The target is 7-cyano-7-deazaguanine synthase from Methanomicrobia, or possibly one domain of it.

Target sequence: MGRAVCLCSGGLDSTVAATIARRSGMDVYLIHVSYGQQAERREIEAIERIADAIGASDLMCSRIDLFRNISALTTQGARIPRGEEVSLDSESTPPTWVYCRNTVLLSMAAAYAEYLGAHSIYVGFNAEEAMSYPDNRPEFVEQFNALLEKAVASFSRPPKVVAPLVDMRKKDIVRLGADIKAPLELTWSCYLNGEIHCGTCESCQHRRRGFVEAGIPDPTEYQH

The site spans helices, strands and loops, with a largely nonpolar center and a charged rim. The binder is a helical minibinder of 89 residues.

Starting sequence: QEEDAEVAIMVYAVQIAQALRRSRRGGPSDSDREELEELLERFAEYFHKYFSREEREAYLKDALERFGRYVDDEETRRELERLLKRALE

All structures and effects on binding here are computed predictions, not measurements. Each step makes one or more swaps in the parent, the best binder so far, and is judged against it.

## Step 1: Position 70

With Y to H at position 70, predicted binding is preserved. The tyrosine, in binder helix 3, rests against target D172, R175 and L176. Histidine keeps the latter two and hydrogen-bonds to target D179, which may offset lost contacts. The parent stays.

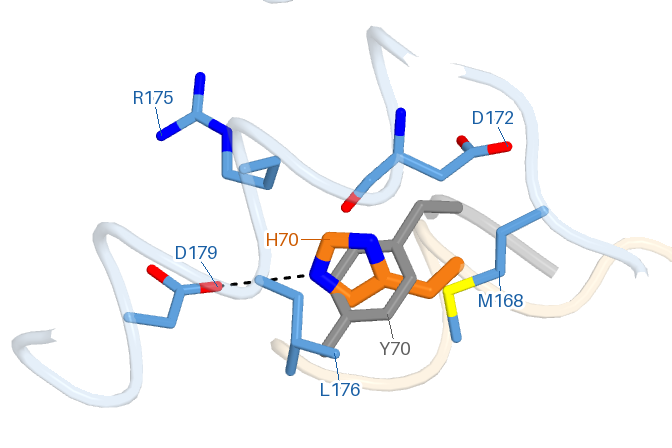
Y to H at position 70, with the old side chain gray, the new one orange, and target residues including R175, L176 and D179 blue. The close-ups each come from a single predicted structure, whose polar contacts are dashed; the text goes by what most predictions agree on, which may be fewer bonds.

## Step 2: Position 21

With R to Q at position 21, modelled binding comes out far weaker than the parent's. The arginine, in binder helix 1, forms a salt bridge with target D167, which the shorter, neutral glutamine only grazes. Binder Y12 and V14 also lose contacts, suggesting that the helix shifts. The swap is dropped.

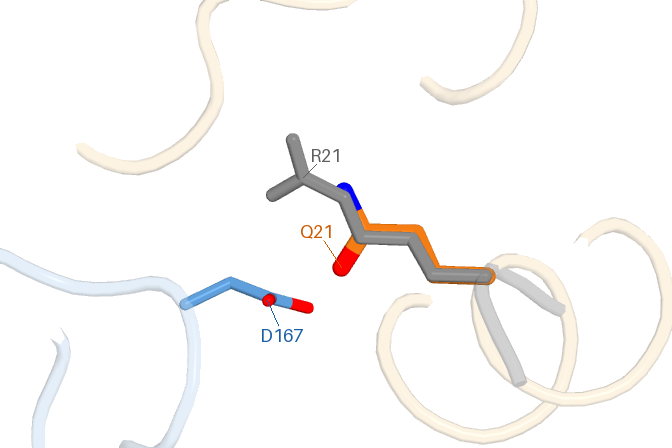
R to Q at position 21, beside target D167.

## Step 3: Positions 31 and 66

Given S to W at position 31 and R to H at position 66, the binder is expected to bind less readily. Tryptophan, in helix 2, adds packing against target N145, E149 and K160. Histidine gives up the salt bridge to target D179, although binder R69 takes it over. Neither swap can be blamed alone, and neither is kept.

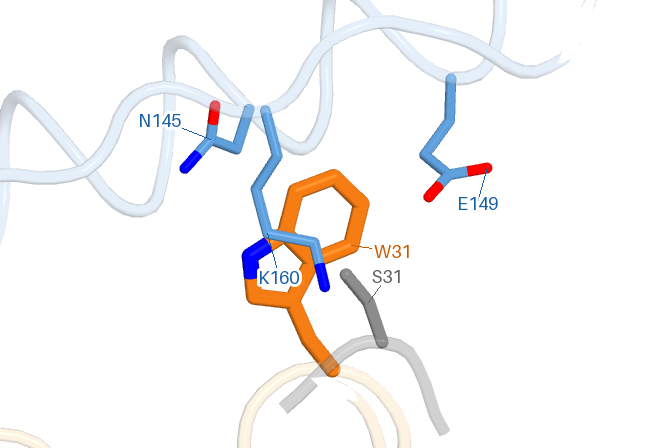
S to W at position 31, with target N145, E149 and K160.

## Step 4: Positions 35 and 69

Consider E to K at position 35 with R to F at position 69. Predicted affinity is sharply lowered. Binder E35, in helix 2, pairs with target K160, and reversing its charge removes that salt bridge. Phenylalanine gains packing against target D172 and R175. The lost bridge is a plausible cause, though not isolated here. Both swaps are discarded.

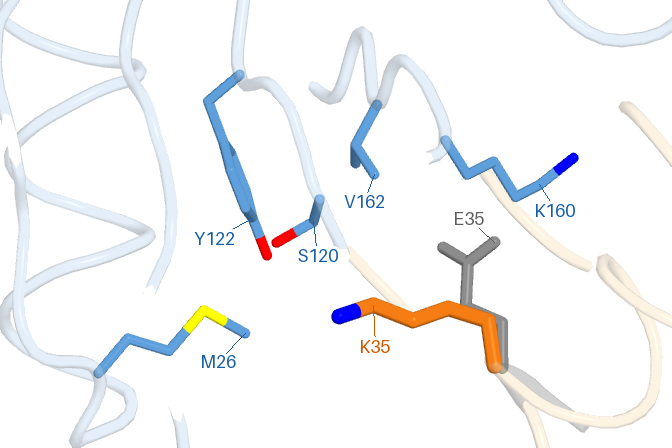
E to K at position 35, with target Y122, K160 and V162.

## Step 5: Positions 21 and 70

The predicted effect of R to H at position 21 with Y to R at position 70 is weaker binding. Histidine scarcely reaches target D167, so that salt bridge goes. The new arginine trades aromatic packing for a bridge to target D179, while binder R66 loses its own. The parent stands.

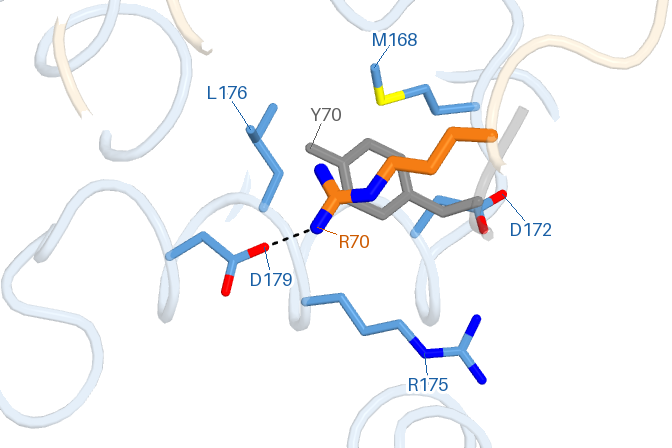
Y to R at position 70, with target R175, L176 and D179.

## Step 6: Positions 21 and 35

Under R to M at position 21 and E to P at position 35, computed binding is severely impaired. The salt bridges to target D167 and K160 both disappear. Proline, lacking a backbone amide hydrogen, may also distort binder helix 2. Neither swap is retained.

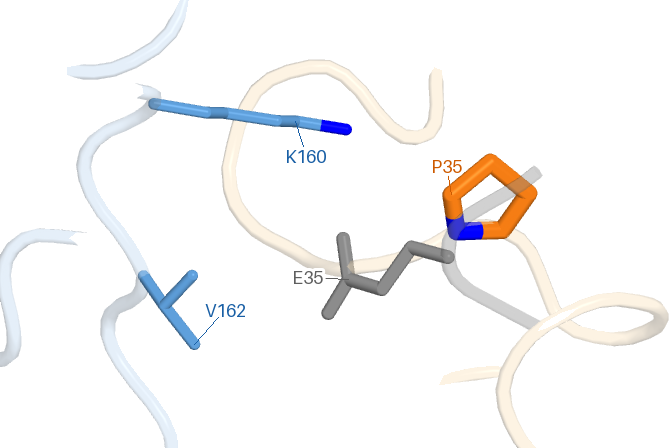
E to P at position 35, with target K160 and V162.

## Step 7: Positions 18 and 35

With Q to I at position 18 and E to A at position 35, predicted binding comes out much weaker. Isoleucine, in helix 1, lies against target P164 as glutamine does, but alanine cannot pair with target K160. Binder V14 and Q15 lose some packing too. Either swap may contribute, and both are dropped.

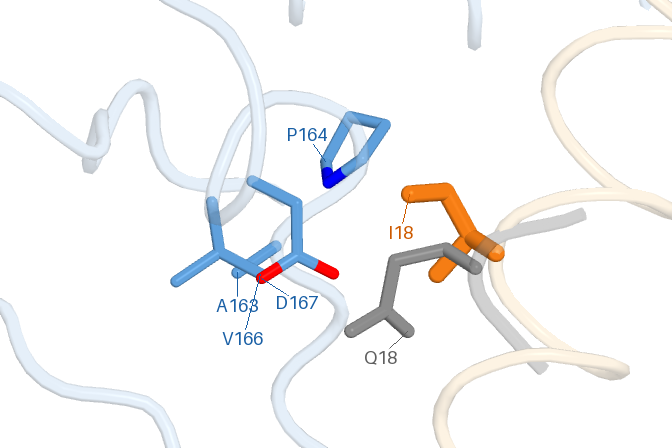
Q to I at position 18, with target P164, V166 and D167.

## Step 8: Position 38

Carrying E to I at position 38, the binder is predicted to bind as before. This helix 2 position loses its salt bridge to target R157, but binder E34, one turn away, forms a replacement that probably compensates. The parent is unchanged.

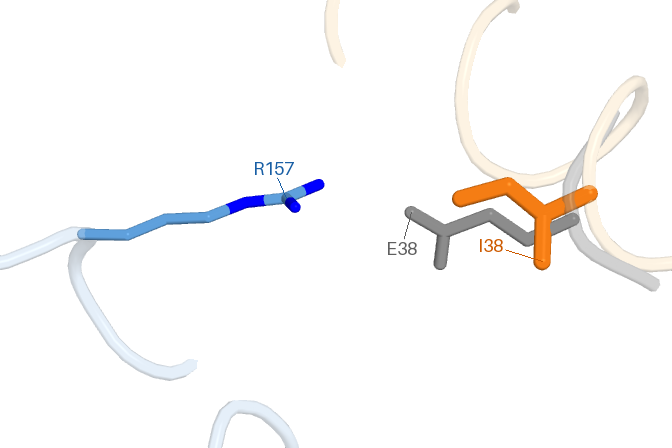
E to I at position 38, near target R157.

## Step 9: Position 7

Consider V to P at position 7. Relative to the parent, modelled affinity is lowered. Both residues contact target R23 and I180, but binder V14 now parts from target P164. Proline may disturb helix 1 beyond its immediate neighbors. Valine stays.

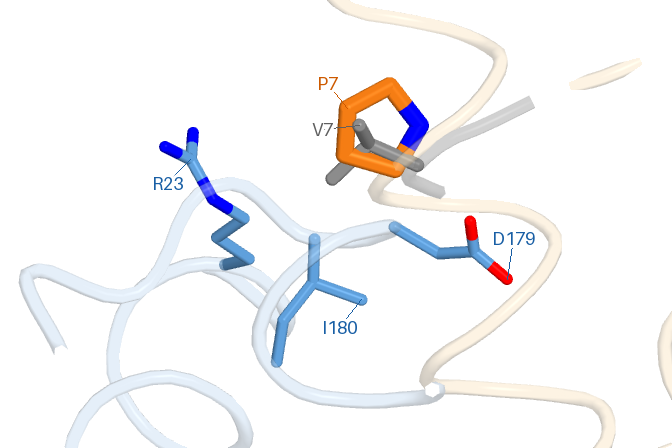
V to P at position 7, with target R23, D179 and I180.

## Step 10: Position 70

The expected effect of Y to D at position 70 is much weaker binding. Aspartate retains packing only with target R175 and puts negative charge near target D179. Since histidine is tolerated here, repulsion and the missing ring are reasonable explanations. The swap is set aside.

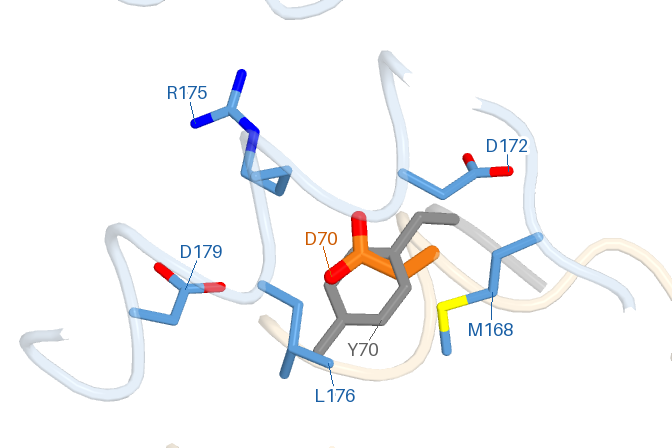
Y to D at position 70, with target D172, R175 and D179.

## Step 11: Positions 66 and 70

Under R to I at position 66 and Y to A at position 70, predicted binding is impaired. Neither new side chain holds a lasting contact, so binder helix 3 loses its bridge to target D179 and its aromatic packing together. Binder R21 also loses its salt bridge. The parent remains.

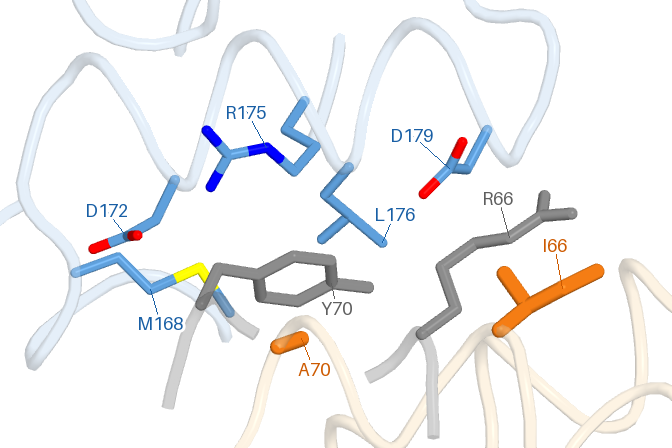
Y to A at position 70 and R to I at position 66, with target R175, L176 and D179.

## Step 12: Position 11

With V to W at position 11, computed binding comes out far weaker. The valine, in helix 1, nestles among target I20, R23, S24 and I180. The variant cannot be placed reliably on the target, so its contacts are unknown, but tryptophan is probably too large for this space. It is not kept.

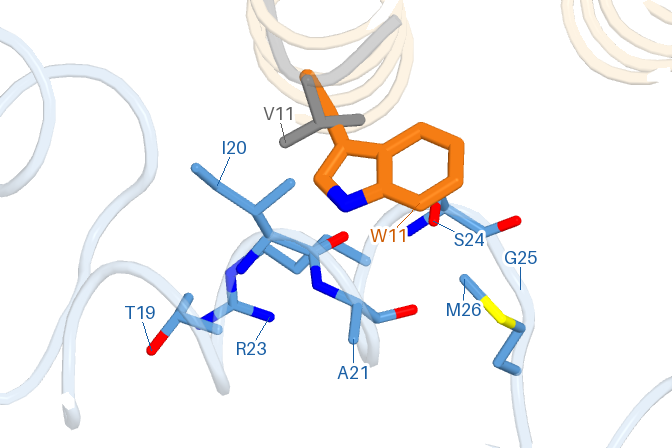
V to W at position 11, overlaid on the parent's pose, with target I20, R23 and S24.

## Step 13: Position 38

Given E to Q at position 38, the binder is expected to bind as readily as before. The salt bridge to target R157 fades to a glancing contact, again suggesting that this charge is dispensable. The parent stays.

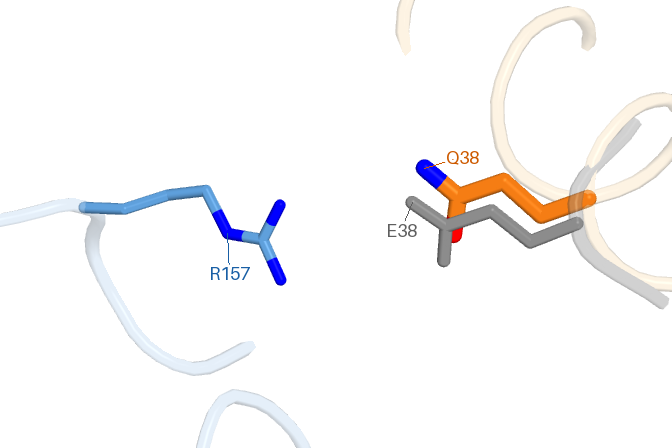
E to Q at position 38, near target R157.

## Step 14: Position 50

Consider Y to N at position 50. Predicted affinity is raised. Neither residue at this helix 2 position makes sustained contact with the target, and the only new feature is binder R69 approaching the like-charged target R175. The contacts do not explain the gain. This variant becomes the parent.

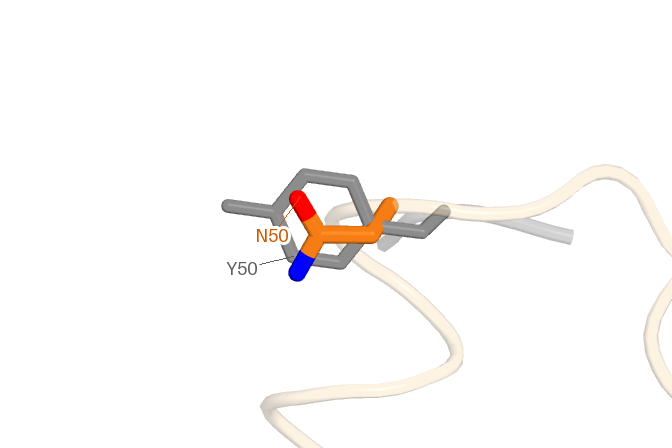
Y to N at position 50, with no target residue near enough to show.

## Step 15: Positions 11 and 18

The predicted effect of V to A at position 11 with Q to E at position 18 is stronger binding. Alanine still meets target I20, R23 and S24, but no longer I180. Glutamate keeps the packing against target P164 and V166, while a hydrogen bond to target D167 gives way to neighboring like charges.

Elsewhere, binder R42, R66 and Y70 gain packing against target M26, D179 and M168, respectively. A smaller residue at position 11 may let the helices settle differently, but neither swap is tested alone. Both join N50 in the new parent.

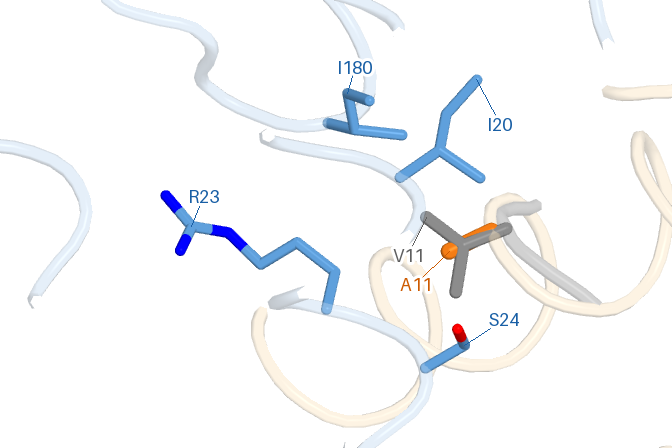
V to A at position 11, with target I20, R23, S24 and I180.

## Step 16: Position 69

Under R to K at position 69, modelled binding is preserved. In this parent the arginine bridges to target D179, whereas lysine finds no stable partner, so that bridge appears to add little. The swap is not carried forward.

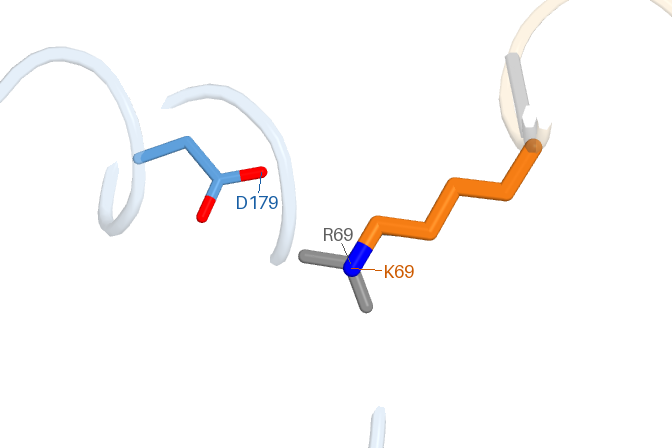
R to K at position 69, near target D179.

## Step 17: Position 35

With E to I at position 35, predicted binding comes out weaker than the parent's. Isoleucine touches target K160 but cannot pair with its charge, and binder S31 loses its backbone hydrogen bond to that lysine. This single swap supports the inference that the salt bridge matters. Glutamate stays.

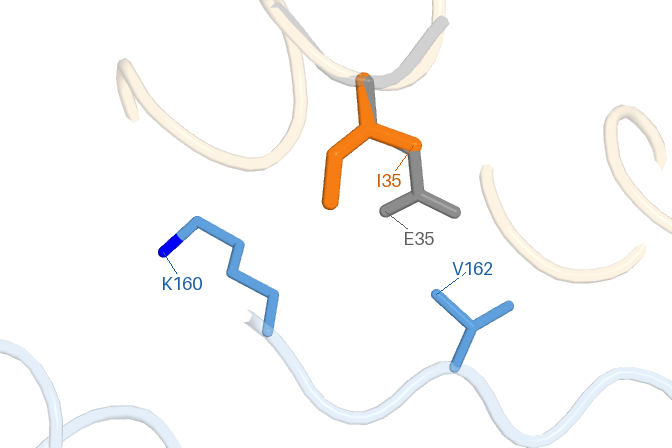
E to I at position 35, with target K160 and V162.

## The resulting design

The best design comes from step 15. It carries A11, E18 and N50 and is predicted to bind far better than the starting design.

Final sequence: QEEDAEVAIMAYAVQIAEALRRSRRGGPSDSDREELEELLERFAEYFHKNFSREEREAYLKDALERFGRYVDDEETRRELERLLKRALE

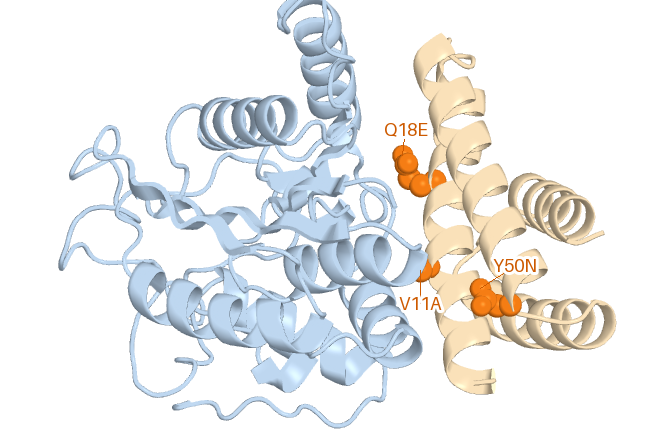
The final complex, with the target pale blue, the binder pale orange and the changed side chains as orange spheres.

The predictions favor an unbroken binder helix 1 that lays compact nonpolar side chains at positions 7, 11 and 14 against the target surface around I20, L176 and I180. Binder Y12 and Q15 add hydrogen bonds, although neither is varied. Around this center, the predictions favor arginine at binder position 21 facing target D167, glutamate at 35 facing target K160, and a tyrosine or histidine ring at 70 against target R175 and L176. Binder A11 and E18 are supported as a pair, and N50 helps without an evident contact.

Not every salt bridge appears necessary, since binder positions 38 and 69 tolerate losing theirs. The changes to avoid in the binder, by these predictions, are great bulk at 11, proline in the contacting helices, aspartate at 70, and loss of the complementary charges at 21 and 35.